Biochemist: The target is a polyketide cyclase/dehydrase from Microthrixaceae, with this sequence: MSRIELTVDVKADVASTWGVLADVGHHDRWMEDAVSIRFEGSRRSGEGTIFFAATRVGPFRTTDRMVVTEWVDEQRMAVRHEGAVTGTGVFSLEPRDGGGTTVRWSEQLEFPWWFGGPPAQVLARPFLMWVWRRNLSNLARLVDAGPAV

The starting minibinder is: NEDRERRERVVRETRDELERRGEPSLLELLEDSVRALDESGFSPETKLRLAEFIRRVIEEMLQ

Structure prediction before any mutation:
């Protein structure tokens, strides 16, 4: 079981930051590893939303079925990973004193013993940390840039 | 031993290349991956093969 926890501070307020996070279908705007996001059913936001996220990091590729298990506007979104890799991911927002928002992204993931062999057993965490740090940096740039000029 | 020395050479060569190219993000990835590898319980031969794999993946990311 791997636990990853990352934070980034953005200048945008909570509402603006949430607007980007809550737009699940366009997470590829800031997630470099996202190849595609496809929804199952008609729900696009809120608890019970189901989507398939296809991701690629170098030679590693996976498609995960994700179920949104918690949705609190402008505060928190939790998703459950269903598939070969299982676990829970949480994005949470907190307003900062003096303005801006802290975005927290935490994941508790469990990799099956057969997943990717020795390379994955050793490298999954460093590669995920590297990608997700970049993703949060991209999120910050996207949110702080605001609407297109 | 021989495998450890070869592994250290592979890592050093990769680090030197990333430094030459000015790739601080990939350098961080290399160092984190090497730390995970060093802390693993794998044999020296397996660690060498994984270090070579890390180099190949990083080289692909440079393209």
């Amino acid at each position: 079981m791997s636990r990853i926890e990352l934070t980034v501070d953005v200048k945008a307020d909570v509402a603006s930051t949430w607007g980007v996070l809550a737009d699940v279908g366009h997470h590829d705007r800031w997630m470099e590893d996202a190849v595609s996001i496809r929804f199952e059913g008609s729900r696009r936001s809120g608890e019970g939303t189901i989507f398939f996220a296809a991701t690629r990091v170098g030679p590693f590729r996976t498609t995960d079925r994700m179920v949104v298990t918690e949705w609190v506007d402008e505060q928190r979104m939790a998703v459950r990973h269903e598939g070969a890799v299982t676990g829970t991911g949480v994005f949470s927002l907190e307003p900062r004193d003096g303005g801006g928002t802290t975005v927290r992204w935490s994941e508790q993931l469990e990799f099956p013993w057969w997943f990717g062999g020795p390379p994955a057993q050793v490298l999954a965490r460093p590669f995920l940390m590297w990608v997700w740090r970049r993703n949060l940096s991209n999120l910050a740039r996207l949110v702080d840039a605001g609407p297109a000029v | 031993n021989e495998d450890r020395e070869r592994r250290e050479r592979v890592v050093r060569e990769t680090r030197d290349e990333l430094e030459r190219r000015g790739e601080p993000s990939l350098l961080e990835l290399l160092e984190d991956s090497v730390r995970a590898l060093d802390e693993s319980g794998f044999s020296p031969e397996t660690k060498l093969r994984l270090a070579e794999f890390i180099r190949r993946v990083i080289e692909e990311m440079l393209q």

All structures and changes in binding here are predictions, not measurements.

If T46E is made in the binder, does binding suffer?

Structural biologist: No, it is predicted to hold steady. Position 46, on the binder's third helix, makes no lasting target contact as either threonine or glutamate. Binder L50 loses target P118 at no evident cost, and the starting design remains the parent sequence.

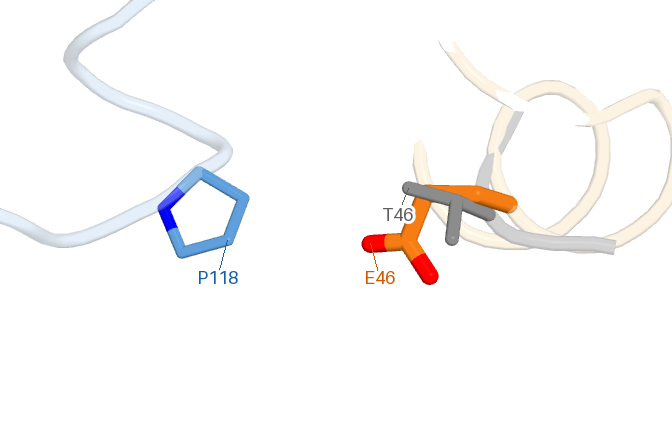
T46E near target P118, with the old side chain gray, the new one orange and the target's residues blue. Here and below, any dashes link polar atoms that lie close in one sampled model; the text follows the consensus of the predictions, so the two can differ.

Biochemist: Is the mutant with D38E, L50A and M61A predicted to strengthen or weaken binding?

Structural biologist: To weaken it, so it is dropped. On helix 3, A50 keeps target P119 but gives up P118 and V122, while A61 keeps target W130 but loses F127. Position 38, on helix 2, has no steady contact either way. Binder D32 also loses its salt bridge to target R133, and binder S25 its backbone hydrogen bond to target W130. No single mutation can take the blame.

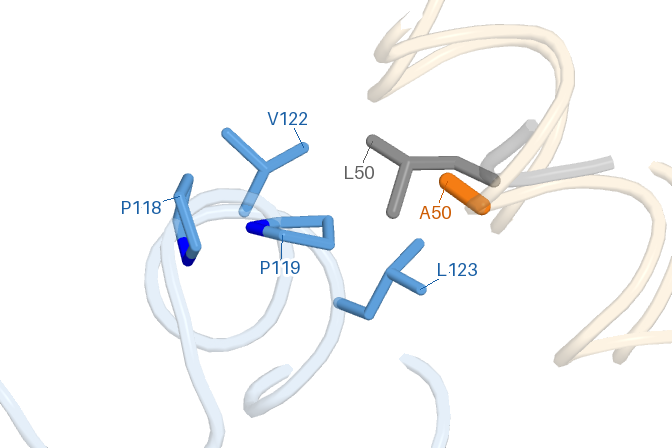
L50A with target P118, P119, V122 and L123.

Biochemist: If V57G goes into the binder, is the complex more or less stable?

Structural biologist: About equally stable in the model, and the parent sequence stays. This helix 3 valine rests against target P59 and F127, whereas glycine only grazes P59. Binder L29 gains target P126 as binder L37 loses target V122. The valine's packing seems dispensable.

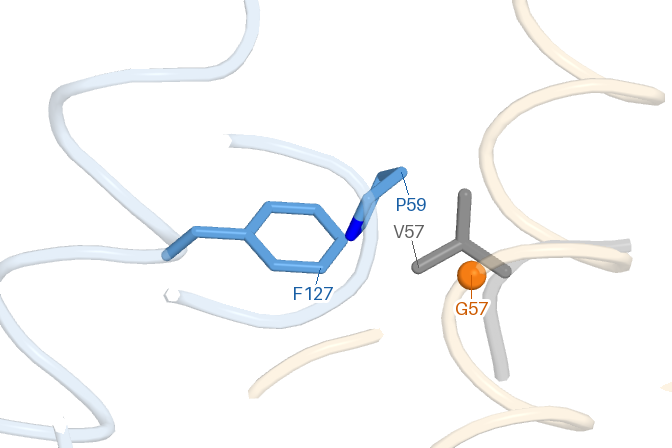
V57G with target P59 and F127.

Biochemist: How would you classify binding with V57T: increased, decreased or unchanged?

Structural biologist: Increased, by prediction, so T57 enters the parent sequence. Threonine has nearly valine's shape and meets the same target residues, P59 and F127. Its hydroxyl may suit a spot beside the target's loop, but the contacts don't explain the gain.

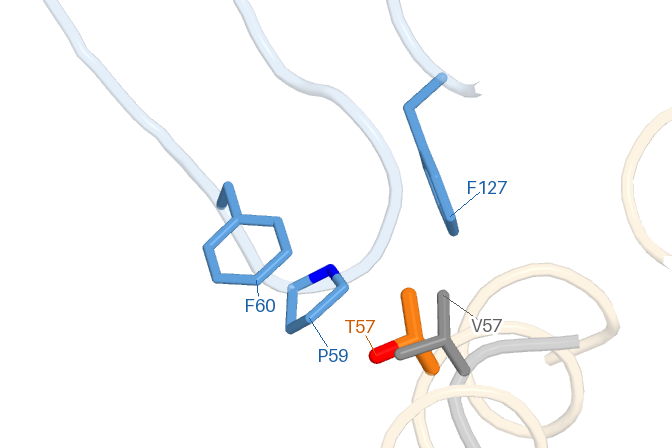
V57T with target P59, F60 and F127.

Biochemist: Should I expect L29F to boost binding?

Structural biologist: No, expect a large decline, so leucine stays. Both side chains reach from helix 2 to target P126, F127 and W130. Binder E28 and D32 gain packing, but binder S25 loses its backbone hydrogen bond to target W130, and helix 3 loses contacts with target P59 and F60. The larger ring may shift how this binder sits.

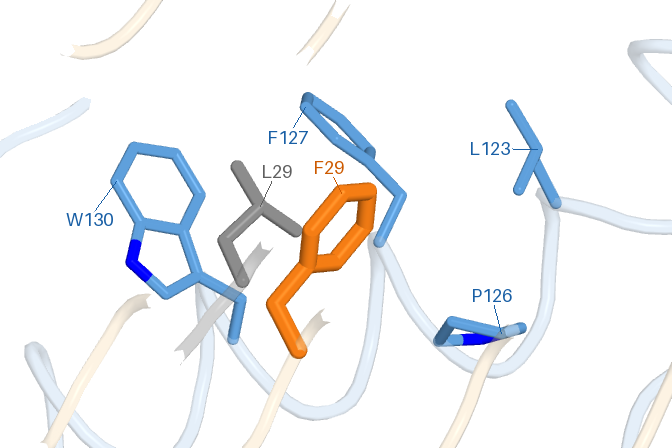
L29F with target L123, P126, F127 and W130.

Biochemist: Would binding suffer with L29M?

Structural biologist: Yes, predicted binding suffers badly, and the mutant is discarded. Methionine keeps target P126, F127 and W130, and binder D32 settles against P126, but binder S25 again loses its backbone hydrogen bond. I infer that shape matters here as well as hydrophobicity.

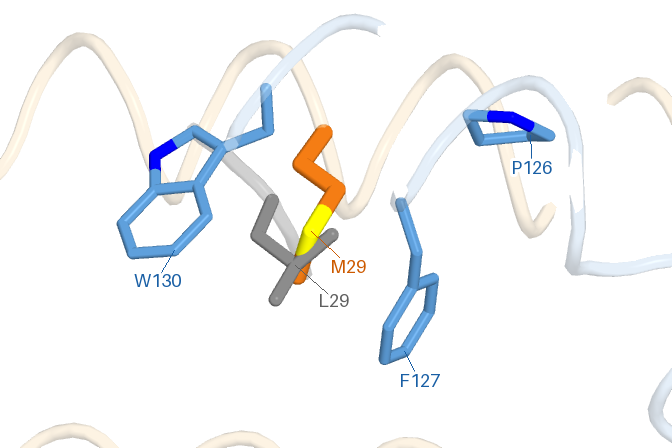
L29M with target P126, F127 and W130.

Biochemist: Does F42L strengthen or weaken binding?

Structural biologist: Neither; predicted binding stays about the same, and F42 is retained. From the loop between helices 2 and 3, phenylalanine covers target P118 and V122, while leucine reaches only V122. Binder S40 takes over from binder L37 against that valine, so this patch appears to tolerate some rearrangement.

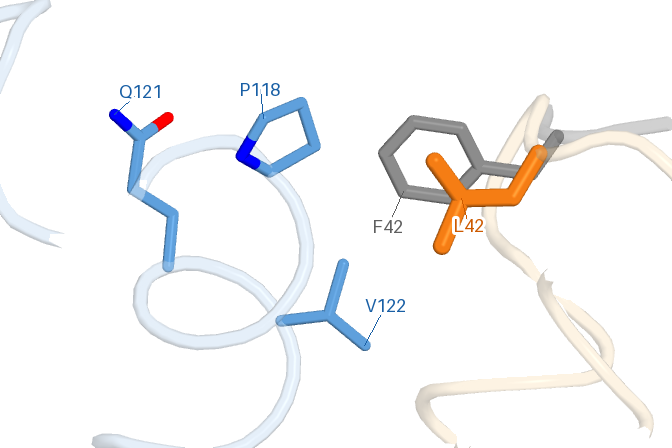
F42L with target P118, Q121 and V122.

Biochemist: With S40L, would the complex be more or less stable?

Structural biologist: Far less stable, as computed, so serine stays. S40, late in helix 2, only brushes target V122. There may be too little room for leucine, but the mutant cannot be placed reliably on the target, so that is a guess.

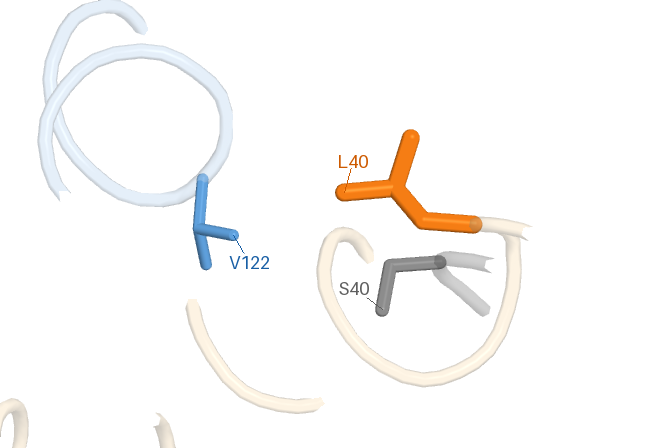
S40L with target V122.

Biochemist: Take L29F, I54V and E59Q together. Is binding increased, decreased or unchanged?

Structural biologist: Greatly decreased in the prediction, and none is kept. F29 retains leucine's three target partners. On helix 3, the shorter V54 scarcely reaches target L123, which isoleucine lies against, and position 59 has no steady contact before or after. Binder T57 also loses target F127. L29F alone is very costly in this parent sequence, so the other two cannot be judged.

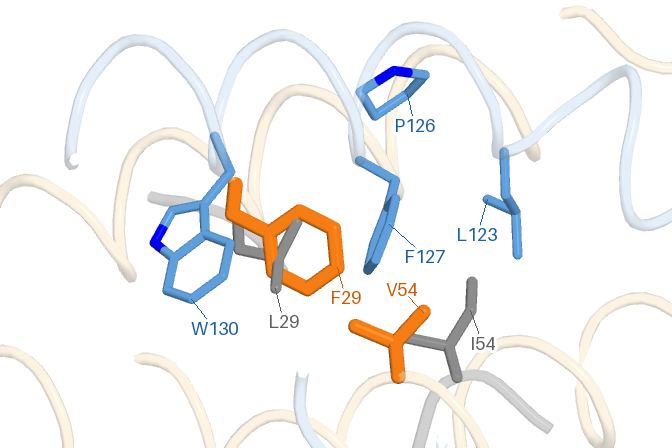
L29F and I54V with target L123, P126, F127 and W130.

Biochemist: Is S25G likely to boost binding?

Structural biologist: No, expect a steep decline, so S25 remains. This helix 2 serine makes both a backbone and a side-chain hydrogen bond to target W130, and glycine keeps only the first. The missing hydroxyl probably matters, and glycine's flexibility could also loosen the helix.

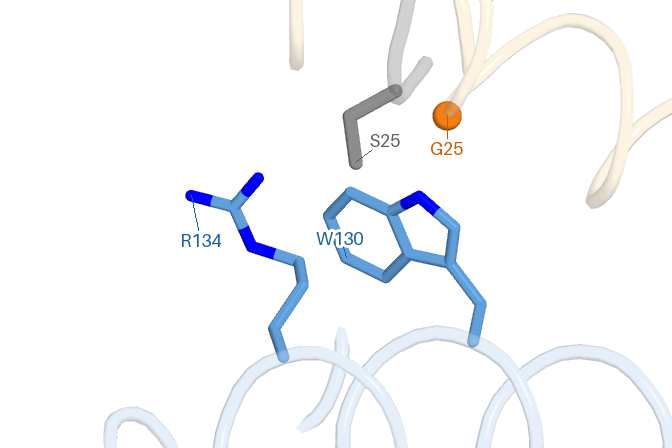
S25G with target W130 and R134.

Biochemist: If S25G, D32E and L50A are combined, does binding suffer?

Structural biologist: Yes, severely by prediction, and the parent sequence stands. In that sequence, S25 hydrogen-bonds to target W130, D32 on helix 2 skims target P126, and L50 sits on target P118 and P119. The mutant has no trustworthy bound arrangement to compare. S25G could account for the decline, given its effect alone.

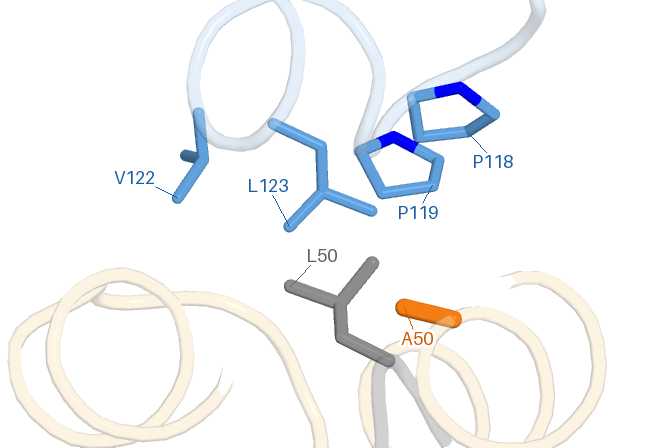
L50A with target P118, P119, V122 and L123.

Biochemist: Is L37R predicted to strengthen or weaken binding?

Structural biologist: Neither, so it isn't adopted. Leucine on helix 2 leans on target V122, which arginine hardly meets. Meanwhile binder L50 picks up that valine and binder T46 gains target P118, perhaps making up the difference.

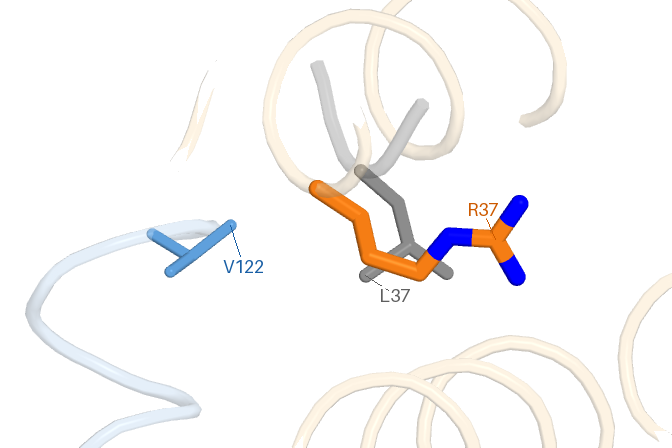
L37R with target V122.

Biochemist: Would S25E make the complex more or less stable?

Structural biologist: Much less stable in the model, so serine is kept. Glutamate preserves the backbone hydrogen bond to target W130 and adds a salt bridge to target R134, but loses serine's other bond to W130. Glycine loses that same bond, which suggests that the small hydroxyl is worth more here than a new charge pair.

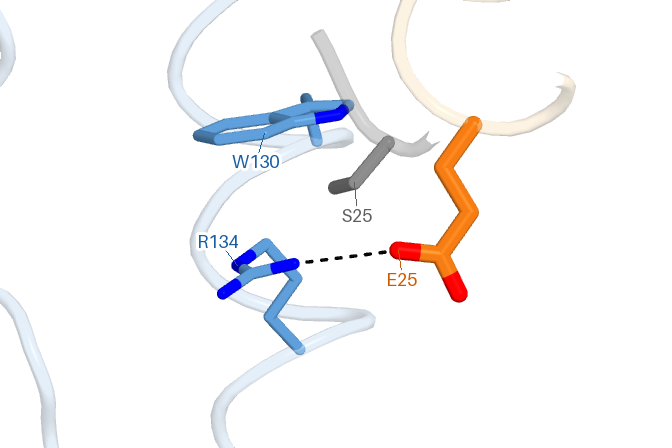
S25E with target W130 and R134.

Biochemist: Does E28Y leave binding increased, decreased or unchanged?

Structural biologist: Decreased, according to the prediction, and E28 stays. This helix 2 glutamate has only a marginal contact with target R133 in the parent sequence, while tyrosine lies against it. The added packing may not repay the loss of a negative charge near a positive arginine.

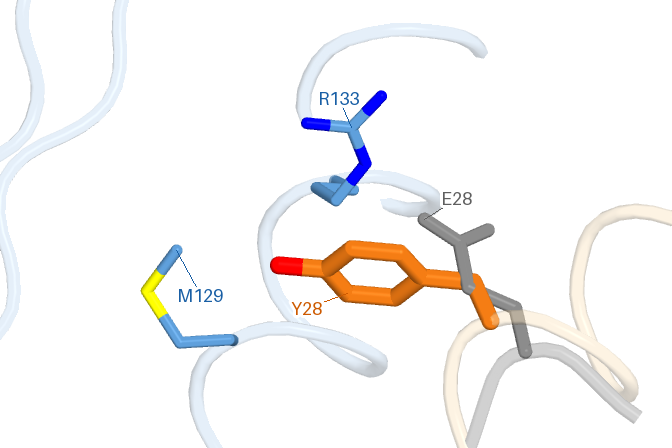
E28Y with target M129 and R133.

Biochemist: Should I expect a boost from T57I?

Structural biologist: No, expect a decline, so threonine remains. Isoleucine keeps target P59 and F127 and adds F60. Since glycine roughly matches valine and threonine beats it, this position seems to gain nothing from hydrophobic bulk and to prefer something compact and polar.

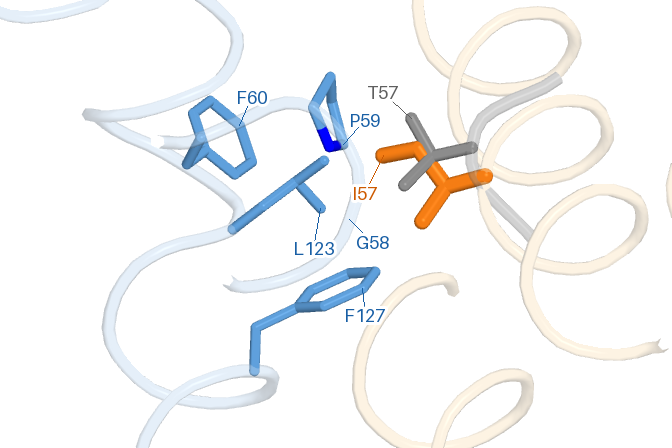
T57I with target G58, P59, F60, L123 and F127.

Biochemist: If L50G is made, does binding suffer?

Structural biologist: No, predicted binding actually improves, and G50 joins T57 in the parent sequence. Leucine covers target P118 and P119, whereas glycine only just reaches target P119 and L123. However, binder T46 gains target P119 and binder I54 gains target F127, though binder L37 loses target V122. Removing the side chain may let helix 3 settle more favorably. Alanine appears here only alongside other mutations, so those mutants don't test the idea.

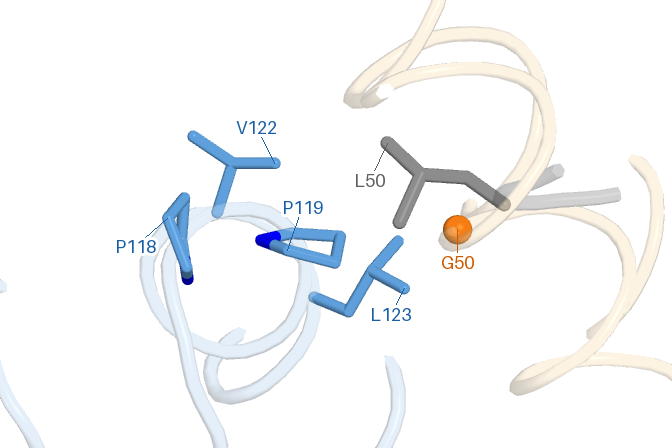
L50G with target P118, P119, V122 and L123.

Biochemist: On this parent sequence, does L29F strengthen or weaken binding?

Structural biologist: It is predicted to weaken it, and is set aside. The ring adds target P126 to leucine's F127 and W130, and helix 2 gains packing on target V122 and L123 and a salt bridge to R133. Helix 3, though, loses contacts with target P59 and F127. One helix may be gaining at the other's expense.

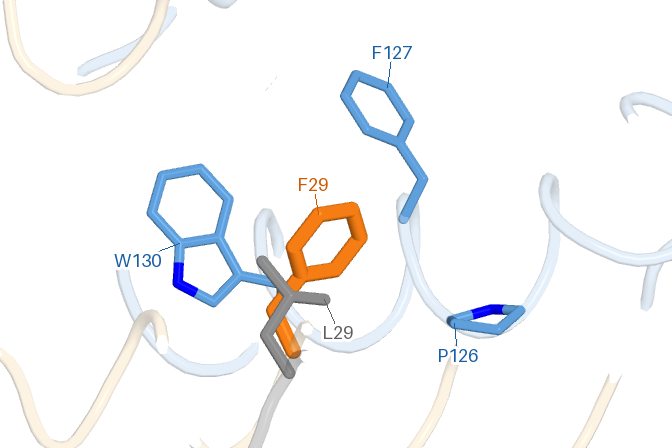
L29F with target P126, F127 and W130.

Biochemist: If F53M goes in, is the complex more or less stable?

Structural biologist: About equally stable, as modelled, so the parent sequence is unchanged. Methionine on helix 3 meets target P59, F60 and L123, just as phenylalanine does. Binder A36 gains target V122 and binder T57 gains target G58, while binder M61 loses target F127. An aromatic ring seems unnecessary at 53.

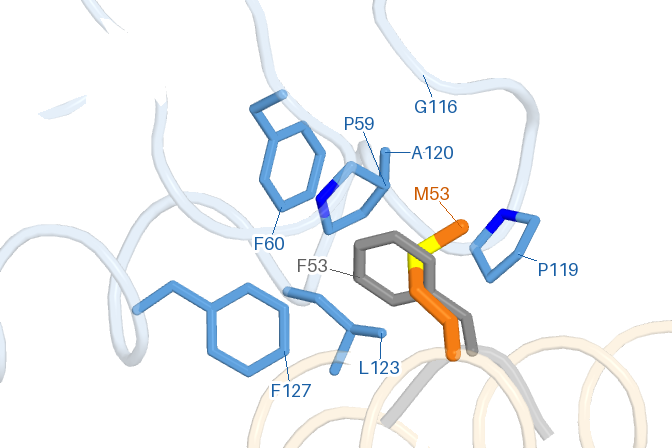
F53M with target residues including P59, F60, G116 and L123.

Biochemist: How would you classify binding with L29F, F53M and M61L together?

Structural biologist: Increased, by prediction, and all three are carried forward. F29 spans target P126, F127 and W130. M53 leaves phenylalanine's partners for target G116, and L61 keeps target W130 while trading F127 for the target's V57 and G58. Binder E28 gains a salt bridge to target R133, and binder A36 and L37 gain target V122 and L123, respectively. Binder S25 loses its backbone hydrogen bond, and binder I54 loses target F127.

Alone, L29F hurts and F53M is neutral, and M61L is never seen by itself. The helix 3 mutations may accommodate the ring, but the credit belongs to the combination.

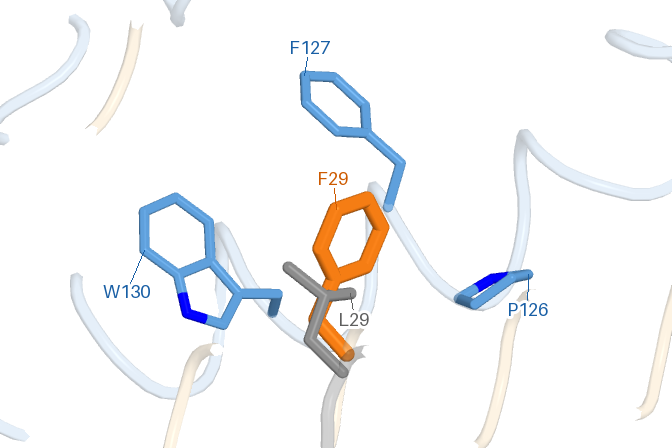
L29F with target P126, F127 and W130.

Biochemist: Which design is best overall?

Structural biologist: That mutant, which differs from the start by L29F, L50G, F53M, V57T and M61L. It is predicted to bind far better than the starting design, with a confidently modelled interface.

Its sequence is: NEDRERRERVVRETRDELERRGEPSLLEFLEDSVRALDESGFSPETKLRGAEMIRRTIEELLQ

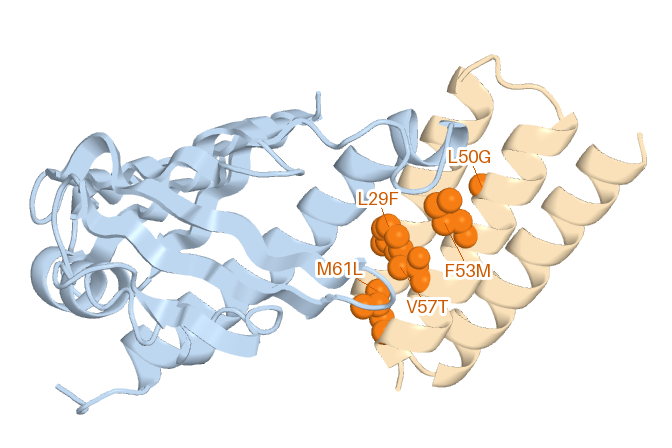
The whole final complex, with the target pale blue, the binder pale orange and side chains that differ from the start as orange spheres.

Biochemist: What does this target want from a binder?

Structural biologist: The predictions favor a mostly hydrophobic face over the target's helical stretch from P118 to W130. Binder L26, F29 and L61 gather around target W130, with F29 also covering target P126 and F127. Binder L37 and I54 meet target L123, while binder A36, S40, F42 and T46 cover the patch formed by target P118, P119 and V122.

Around that face, they favor serine at binder position 25 to hydrogen-bond with target W130, glutamate at 28 near target R133, and compact, polar threonine at 57 beside target P59 and F127. Glycine is preferred to leucine at 50, while positions 37, 42, 46 and 53 tolerate the single mutations tried.

They disfavor glycine or glutamate at 25, tyrosine at 28, leucine at 40 and isoleucine at 57. At 29, methionine or phenylalanine introduced alone lowers predicted binding, and the ring is favored only in company with M53 and L61. An extra contact is no guarantee of a gain, so a larger side chain is best judged by how both helices fit afterward.